Designing an antibody against a CDGSH iron-sulfur protein

The starting design is an antibody Fv whose heavy and light chain loops rest on a mostly looped surface of a CDGSH iron-sulfur domain-containing protein from Sphingobacteriaceae. The complexes and the binding effects judged from them are all computed, not measured.

Target: MATTKLTINNNGSVKIDGDFEIVDAQGNVYGLQGRTVVSICRCGLSANKPFCDGAHKGHFEHNAVAFDLPPKKV

Starting design: VH: QVQLQESGGGLVQPRGSLKLSCAASGFTFSDYQMNWVRQAPGKGLEWVARIDPKRLSYATYYADSVRDRFTISRDDSQSMLYLQMNNLKTEDTGIYYCVRPDYLLQVDYWGQGTTLTVSS VL: DIQLTQSPSSLAVSAGEKVTMNCKSSQNLFDTSDGEDILAWYRQKPGQSPKLLIYWASRRDSGVPDRFTGSGSGTDFTLTISSVQAEDLAVYYCKQDDTKWTFGGGTKLEIK

The predicted pose of the binder on its target:
Amino acid sequence: MATTKLTINNNGSVKIDGDFEIVDAQGNVYGLQGRTVVSICRCGLSANKPFCDGAHKGHFEHNAVAFDLPPKKV
Amino acid sequence: QVQLQESGGGLVQPRGSLKLSCAASGFTFSDYQMNWVRQAPGKGLEWVARIDPKRLSYATYYADSVRDRFTISRDDSQSMLYLQMNNLKTEDTGIYYCVRPDYLLQVDYWGQGTTLTVSS
Amino acid sequence: DIQLTQSPSSLAVSAGEKVTMNCKSSQNLFDTSDGEDILAWYRQKPGQSPKLLIYWASRRDSGVPDRFTGSGSGTDFTLTISSVQAEDLAVYYCKQDDTKWTFGGGTKLEIK
């Protein structure tokens, strides 16, 4: 069974791999043109937001190490 | 649709100078990193220089073989890429290509090349 | 600086044969910010500018026939043509695109 994976790259994008839709705040779907892998900008410098255009390289620092969110309150 | 056309090649004597141009069309030139790549006769490909778009401060990078002799520049208003080449050497002889990488599409767009010959 | 070493420098095969060529990098090409090995393969037919075949080590560019396969990771990469055709007469280059680009020396493919 295929699942959609979101990978948070160090100093880089969120890579989304799988079967998914991306929508704007009005619910309109971004055209992916058949792509099953896209990268979402985290650096804020892309000329093609929300999609990554490589501008993060040398301009964005984050060491992405997975952790547990705090427990919900009882 | 993306088109890159190099021009300005020719025959030059050693220690001479020449400026190459690349006219770009079919895309928003100011958004893209641009590169020059050359190929000596019967030899492989050699990257020469890179210039970043304005939003990345027009940063420039050069191969060691051309540093301090070549200057890459761009005119975003005219969609033109340039390579000023000074103190030319016979080993600079070759075809010079204008190249636009595209991170989103993961392709490179290449021009057809312009030929530089450096000989006495 | 990153060095790319291609082998063999040339080979000649009959149409329909399988060919394999290699590219070895002096440094690991896995880019953690992209999560990919940043290695491309280009084909340059006689008298033409280079054309992209494979990007990110293994992904075919649009319109590239299935007979072209890129494989490998890290420092060792391979381009395979499963059944060579006459139009595959060309020089094949690997490329890495760190801040400064590097090309391999090329592998010349001839058809007997």

Numbering is sequential along each chain. Heavy Arg55 forms a salt bridge with target Asp53, heavy Leu56 rests against target Ala55 and His59, and heavy Tyr103 covers target Cys52 to Gly54. Light Asp31 and Asp34 pair with target Lys57, and light Glu36 with target Lys15. This is the first working design.

What happens with phenylalanine in place of heavy Leu104, glutamine in place of heavy Leu105 and isoleucine in place of light Thr32?

Prediction: The design ranks about the same, and the mutations are not kept. Marginal contacts become closer: the phenylalanine meets target Arg35 and Phe51, the glutamine hydrogen-bonds to Arg35, and the isoleucine reaches target Asn10. Why this brings no gain is unclear.

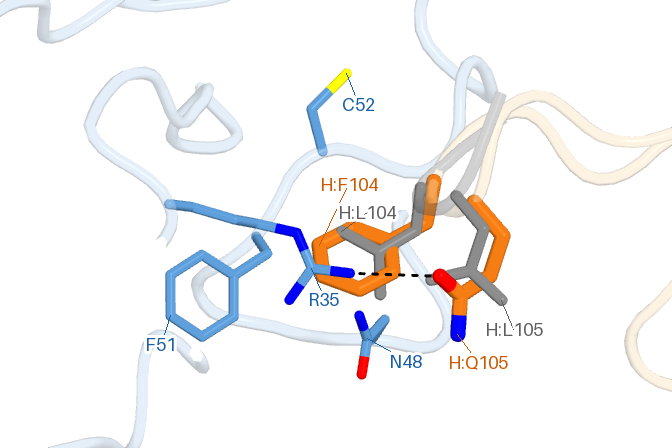
Heavy Phe104 and Gln105 (orange) replace leucines (gray) near target Arg35, Asn48, Phe51 and Cys52 (blue). In every panel, a dashed line is a polar contact in that particular model; the discussion ignores those that don't recur across predictions.

What about lysine in place of light Ser33, tyrosine in place of light Gly35 and aspartate in place of light Glu36?

Prediction: Binding is modelled as stronger, and this becomes the working design. Light position 33 gives up hydrogen bonds to target Asn9 and His56, and position 36 its salt bridge. The antibody shifts, however, letting heavy Arg50 bond to the target Lys57 backbone and heavy Asp52 to target His59. The new pose may explain the gain.

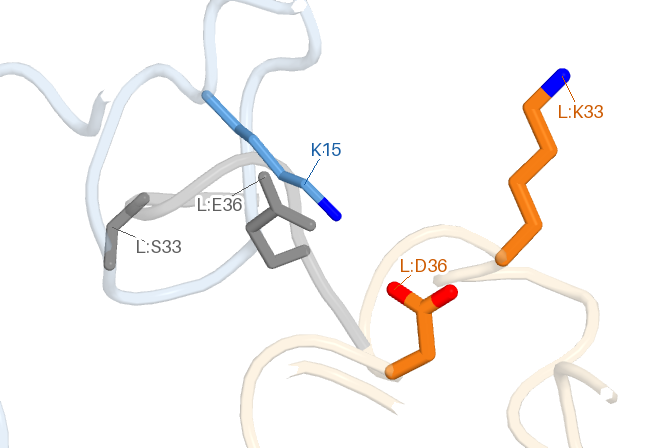
Light Lys33 and Asp36 with target Lys15, the old binder laid onto the new pose.

How does the design fare with phenylalanine in place of heavy Leu104, glycine in place of light Ile38 and valine in place of light Thr99?

Prediction: It ranks higher, and all three mutations carry forward. Where leucine met only target Asn48, the broader ring also reaches Phe51 and Asp53. The valine stays against target Gly58 without threonine's hydrogen bond, the glycine makes no lasting contact, and light Tyr35 gains target Lys15 and Asp17. Phenylalanine may suit this pose better than the original one, though its effect is not isolated.

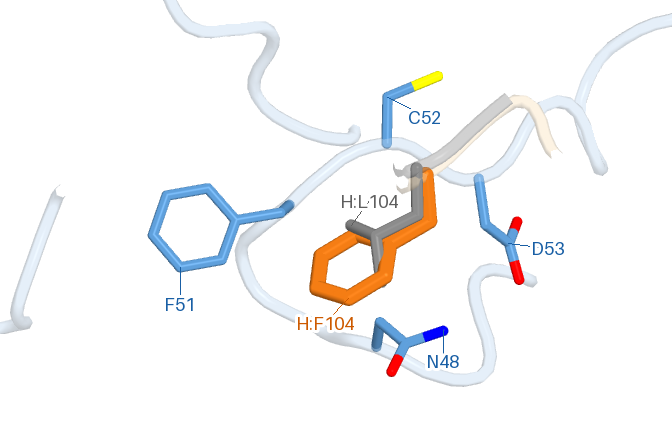
Phenylalanine in place of heavy Leu104, beside target Asn48, Phe51, Cys52 and Asp53.

What follows from asparagine in place of heavy Leu56, histidine in place of heavy Tyr103 and tryptophan in place of light Asp37?

Prediction: The design ranks far lower, with no reliable placement on the target. The leucine lay against target Leu45, Ala55 and His59, the tyrosine covered target Asp53, Gly54 and Lys57, and the aspartate paired with target Lys15. Disturbing any of these could be responsible.

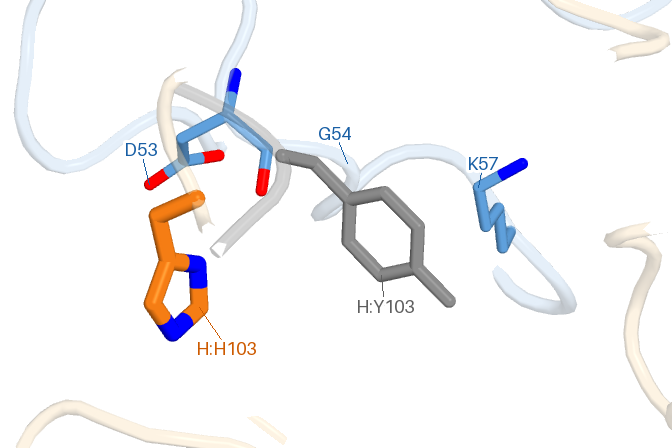
Histidine in place of heavy Tyr103, laid onto the earlier pose by target Asp53, Gly54 and Lys57.

What comes of tryptophan in place of heavy Phe104, valine in place of heavy Leu105 and arginine in place of light Tyr35?

Prediction: The predicted effect is negative. Although larger, tryptophan loses target Phe51, while the valine makes no stable contact. The arginine gives up tyrosine's hold on target Lys15 and Asp17, and light Asp37 also parts from Lys15. Added positive charge may be unwelcome near that lysine.

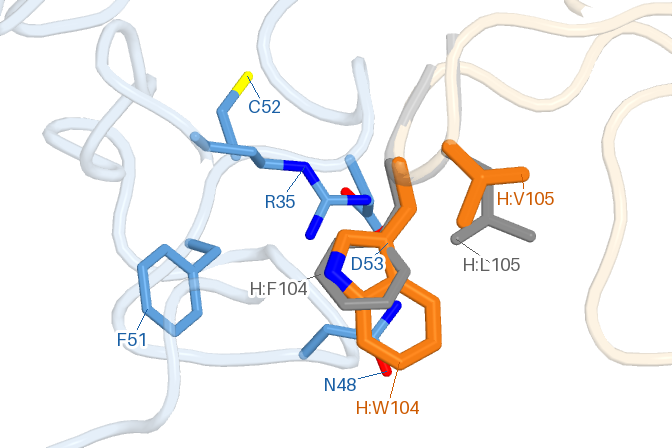
Heavy Trp104 and Val105 with target Arg35, Asn48, Phe51 and Asp53.

And valine in place of heavy Arg55, with asparagine in place of light Thr32?

Prediction: The pair is expected to reduce affinity. Arginine paired with target Asp53, lay against Ala47 and bonded to the Leu45 backbone, and short, uncharged valine does none of this. That is the likelier cause, though light position 32 also loses target Thr7.

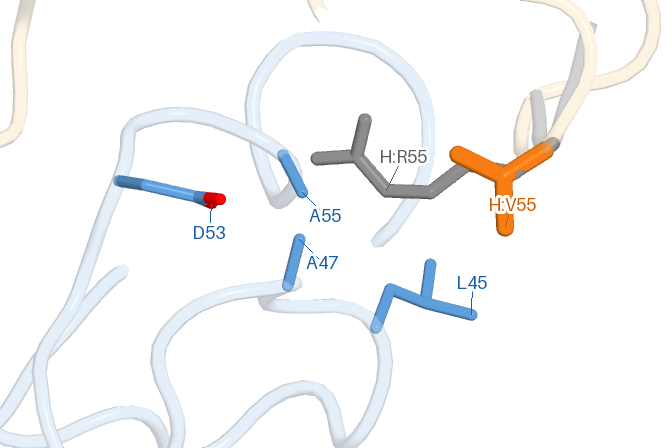
Valine in place of heavy Arg55, with target Leu45, Ala47, Asp53 and Ala55.

What about threonine in place of heavy Leu56 and glycine in place of both light Asp37 and Asp97?

Prediction: This ranks much lower, and no dependable pose emerges. The glycines remove charged partners of target Lys15 and Lys57, while threonine offers less nonpolar surface than leucine. Their contributions cannot be separated.

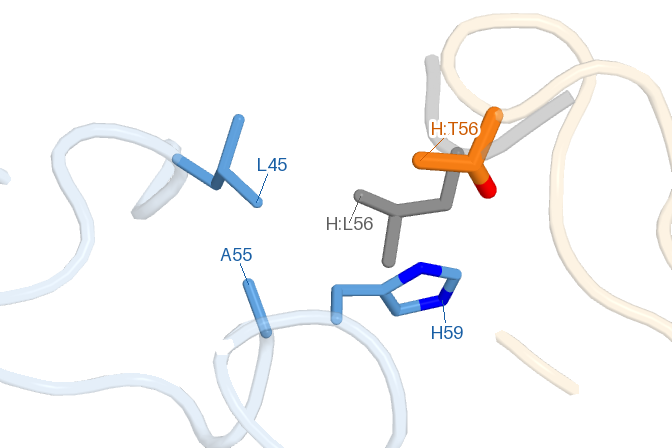
Threonine in place of heavy Leu56, laid onto the earlier pose by target Leu45, Ala55 and His59.

What happens with tyrosine in place of heavy Asp52, phenylalanine in place of light Tyr35 and leucine in place of light Arg59?

Prediction: Predicted binding is far weaker. The pose moves, and the new tyrosine bonds to the target Lys57 backbone instead of His59, while heavy Arg50 loses its bond to that backbone. Both light mutations remove polar groups that held target Asp17, which may add to the cost.

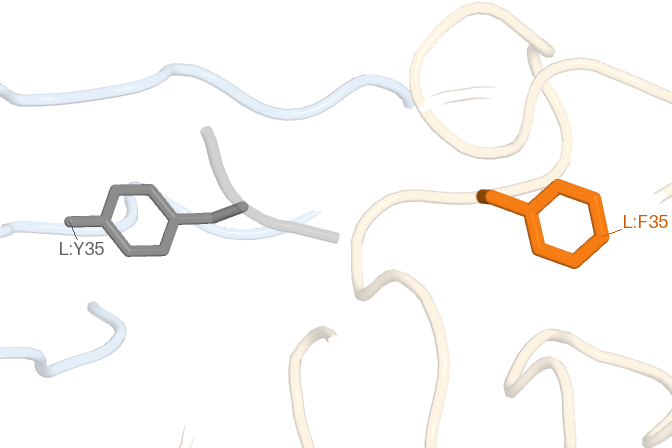
Phenylalanine in place of light Tyr35, the old binder laid onto the new pose, with no target residue close enough to draw.

How about tyrosine in place of heavy Leu56, glutamine in place of heavy Phe104 and histidine in place of light Asp31?

Prediction: The design ranks far lower and cannot be placed with confidence. The aspartate had no lasting contact, so suspicion falls on the heavy mutations, which alter the nonpolar contacts with target Leu45 and Phe51.

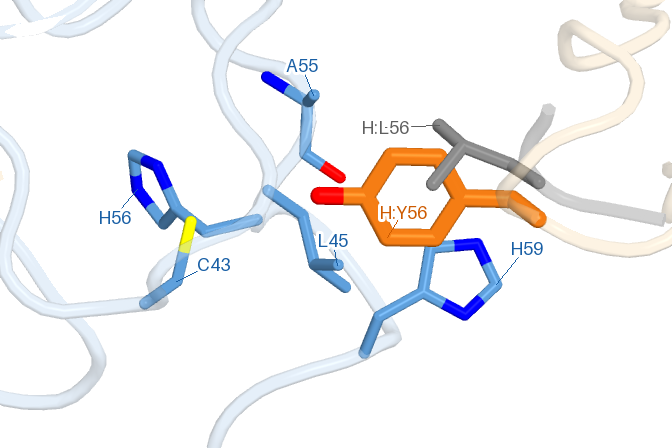
Tyrosine in place of heavy Leu56, near target Leu45, Ala55, His56 and His59.

What follows from tryptophan in place of heavy Leu56 and phenylalanine in place of light Asp34?

Prediction: The predicted effect is strongly negative. Tryptophan keeps leucine's partners and adds a bond to the target Ala55 backbone, but the antibody shifts. Light position 34 loses its salt bridge to target Lys5, and light Tyr35 leaves target Lys15 and Asp17. The bulky rings may disturb the wider fit.

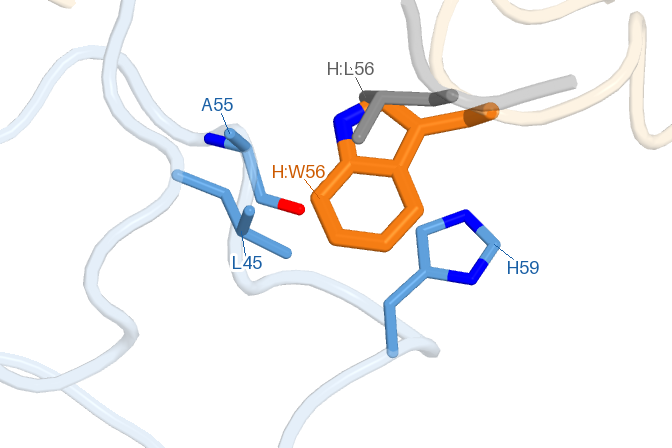
Tryptophan in place of heavy Leu56, beside target Leu45, Ala55 and His59.

And threonine in place of light Ala57, with alanine in place of light Asp61?

Prediction: These mutations are expected to enhance affinity, and both join the working design. Neither position holds the target before or after, so the effect is presumably indirect. Heavy Arg50 settles against target Lys57, light Lys33 bonds through its backbone to target Asn11, and light Asp36 bonds to target Asn9, while light Asp34 and Tyr35 lose earlier partners.

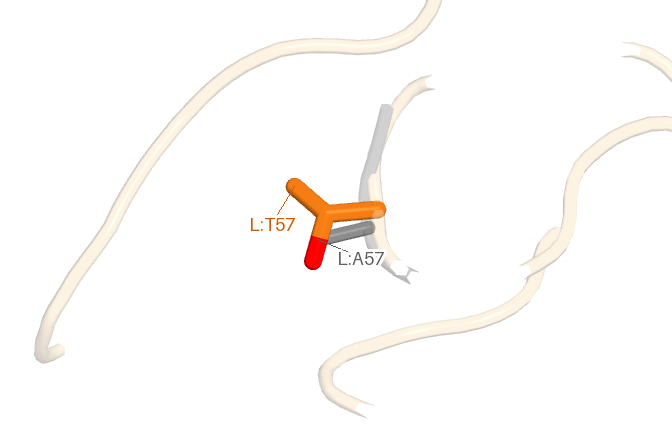
Threonine in place of light Ala57, with no target residue close enough to draw.

What comes of tryptophan in place of heavy Arg50, arginine in place of light Asp98 and tyrosine in place of light Val99?

Prediction: Modelled binding is much weaker. Tryptophan still touches target Lys57 but lacks arginine's bond to its backbone, and the new arginine puts a like charge near that lysine. Light Asp36 also loses bonds to target Ser13 and Lys15. Tyrosine's closer fit against target Gly58 apparently cannot compensate.

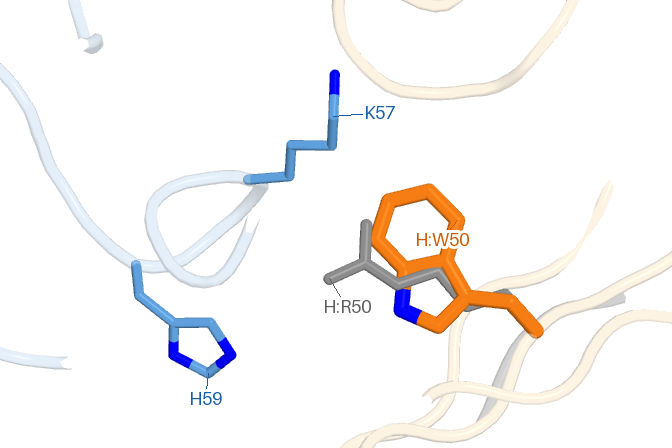
Tryptophan in place of heavy Arg50, beside target Lys57 and His59.

How does the design fare with glycine in place of heavy Arg55, leucine in place of light Asp34 and isoleucine in place of light Tyr35?

Prediction: It ranks lower. Glycine, like valine earlier, forfeits target Leu45, Ala47 and Asp53, again suggesting that arginine's reach and charge matter. The leucine also drops a hydrogen bond to target Asn11, while light position 35 stays peripheral.

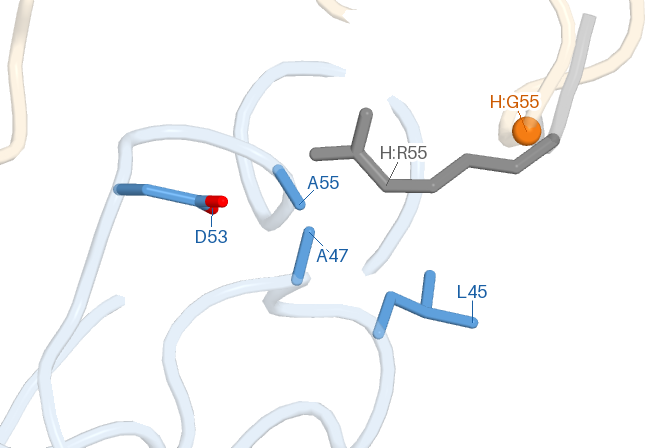
Glycine in place of heavy Arg55, with target Leu45, Ala47, Asp53 and Ala55.

What about aspartate in place of heavy Tyr103 and leucine in place of both light Tyr35 and Asp36?

Prediction: The set is expected to reduce affinity sharply. Light Tyr35 only grazed the target, but Asp36 bonded to target Asn9, Ser13 and Lys15, a polar network that leucine loses entirely. The new heavy aspartate gains a salt bridge to target Lys57, yet sits against the like-charged Asp53, which may also hurt.

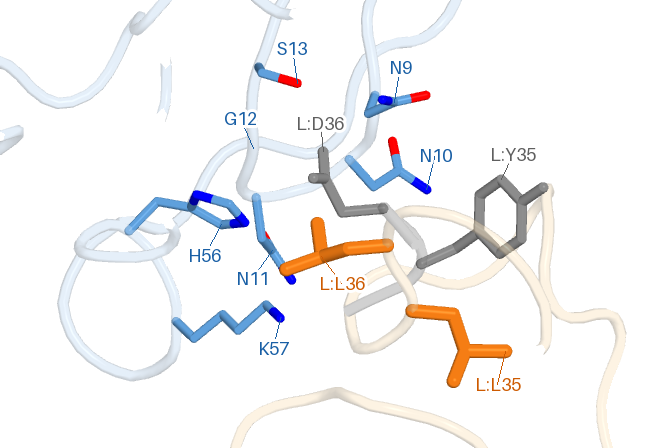
Light Leu35 and Leu36 near target Asn9 to Ser13, His56 and Lys57.

What happens with threonine in place of light Tyr35, glutamate in place of light Trp56 and methionine in place of light Arg59?

Prediction: Predicted binding is about unchanged, so the working design stands. Glutamate trades tryptophan's contact with target Lys15, Val37 and Ser39 for a salt bridge to Lys15, perhaps an even exchange. Methionine retains target Val37, and the threonine stays clear of the target.

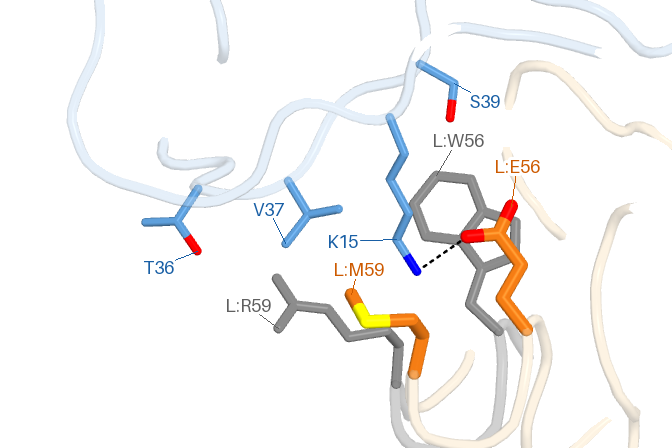
Light Glu56 and Met59 with target Lys15, Thr36, Val37 and Ser39.

And isoleucine in place of heavy Leu56, with glycine in place of light Asp31?

Prediction: The computed effect is negative. Isoleucine keeps target Ala55 and His59 but misses Leu45, suggesting that side-chain shape matters here. Light position 31 has no stable contact either way, but glycine may loosen its loop, where light Lys33 loses target Asn11.

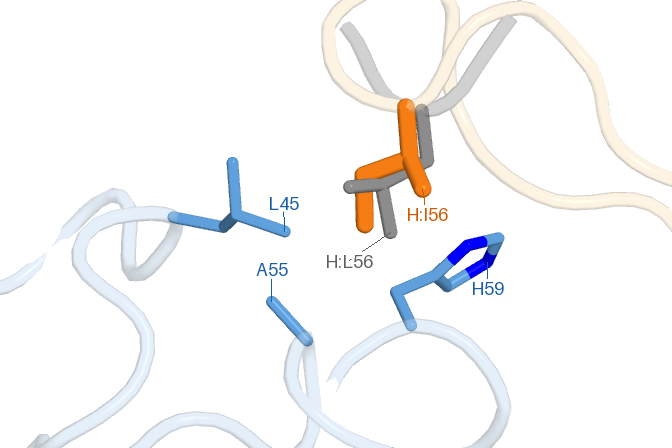
Isoleucine in place of heavy Leu56, with target Leu45, Ala55 and His59.

What follows from leucine in place of heavy Tyr103, serine in place of heavy Phe104 and phenylalanine in place of light Tyr35?

Prediction: The design ranks far lower. Leucine leaves target Asp53 and Gly54 and only brushes Lys57, while serine loses target Asn48 and Phe51. Light position 35 contributes little contact either way, so losing both heavy rings is the likelier cause, though light Asp36 also loses its salt bridge.

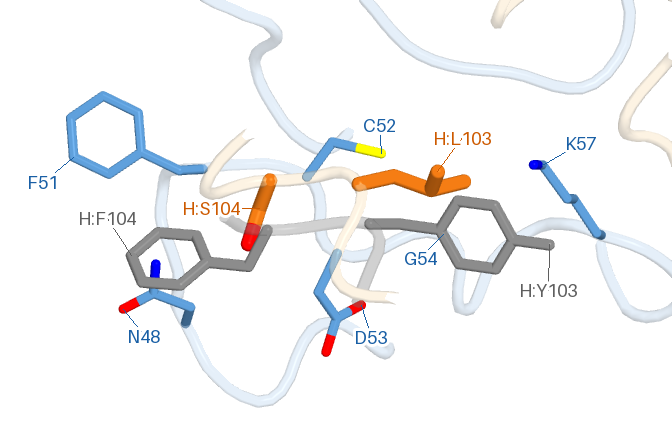
Heavy Leu103 and Ser104 with target Asn48, Phe51, Asp53, Gly54 and Lys57.

The best design overall carries heavy Phe104 and light Lys33, Tyr35, Asp36, Gly38, Thr57, Ala61 and Val99. It ranks far higher than the start, and its predicted interface is moderately confident.

Final design: VH: QVQLQESGGGLVQPRGSLKLSCAASGFTFSDYQMNWVRQAPGKGLEWVARIDPKRLSYATYYADSVRDRFTISRDDSQSMLYLQMNNLKTEDTGIYYCVRPDYFLQVDYWGQGTTLTVSS VL: DIQLTQSPSSLAVSAGEKVTMNCKSSQNLFDTKDYDDGLAWYRQKPGQSPKLLIYWTSRRASGVPDRFTGSGSGTDFTLTISSVQAEDLAVYYCKQDDVKWTFGGGTKLEIK

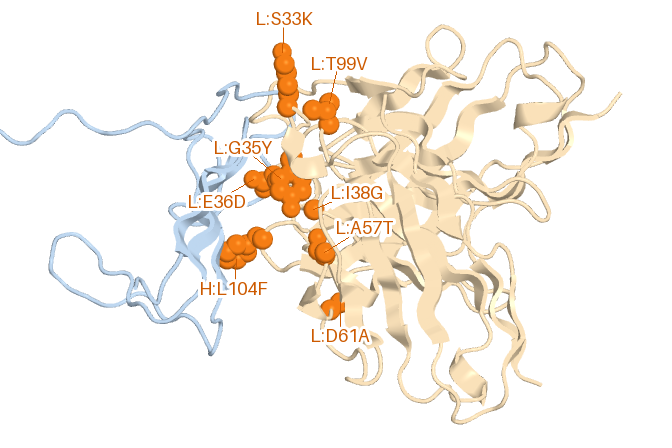
The final complex, with the target pale blue, the binder pale orange and the mutated side chains as orange spheres.

What does this target want from a binder? Mutations always came in groups, so each preference is an inference. On the heavy chain, the predictions favor a long, positive Arg55 reaching target Asp53, Leu56 against target Leu45, Ala55 and His59, and aromatic Tyr103 and Phe104 across target Phe51, Asp53 and Gly54. Heavy Arg50 and Asp52 supply hydrogen bonds to the target Lys57 backbone and His59.

On the light chain, they favor acidic partners for the target's lysines: Asp36 for Lys15 and the neighboring strand residues, and Asp37 and Asp97 for Lys57. Light positions 35, 56 and 59 appear more tolerant in the final design. The predictions argue against reshaping heavy Leu56, shortening heavy Arg55, removing the two heavy rings, putting bulky aromatics at heavy positions 50 and 52, or trading the contacting light aspartates for uncharged residues.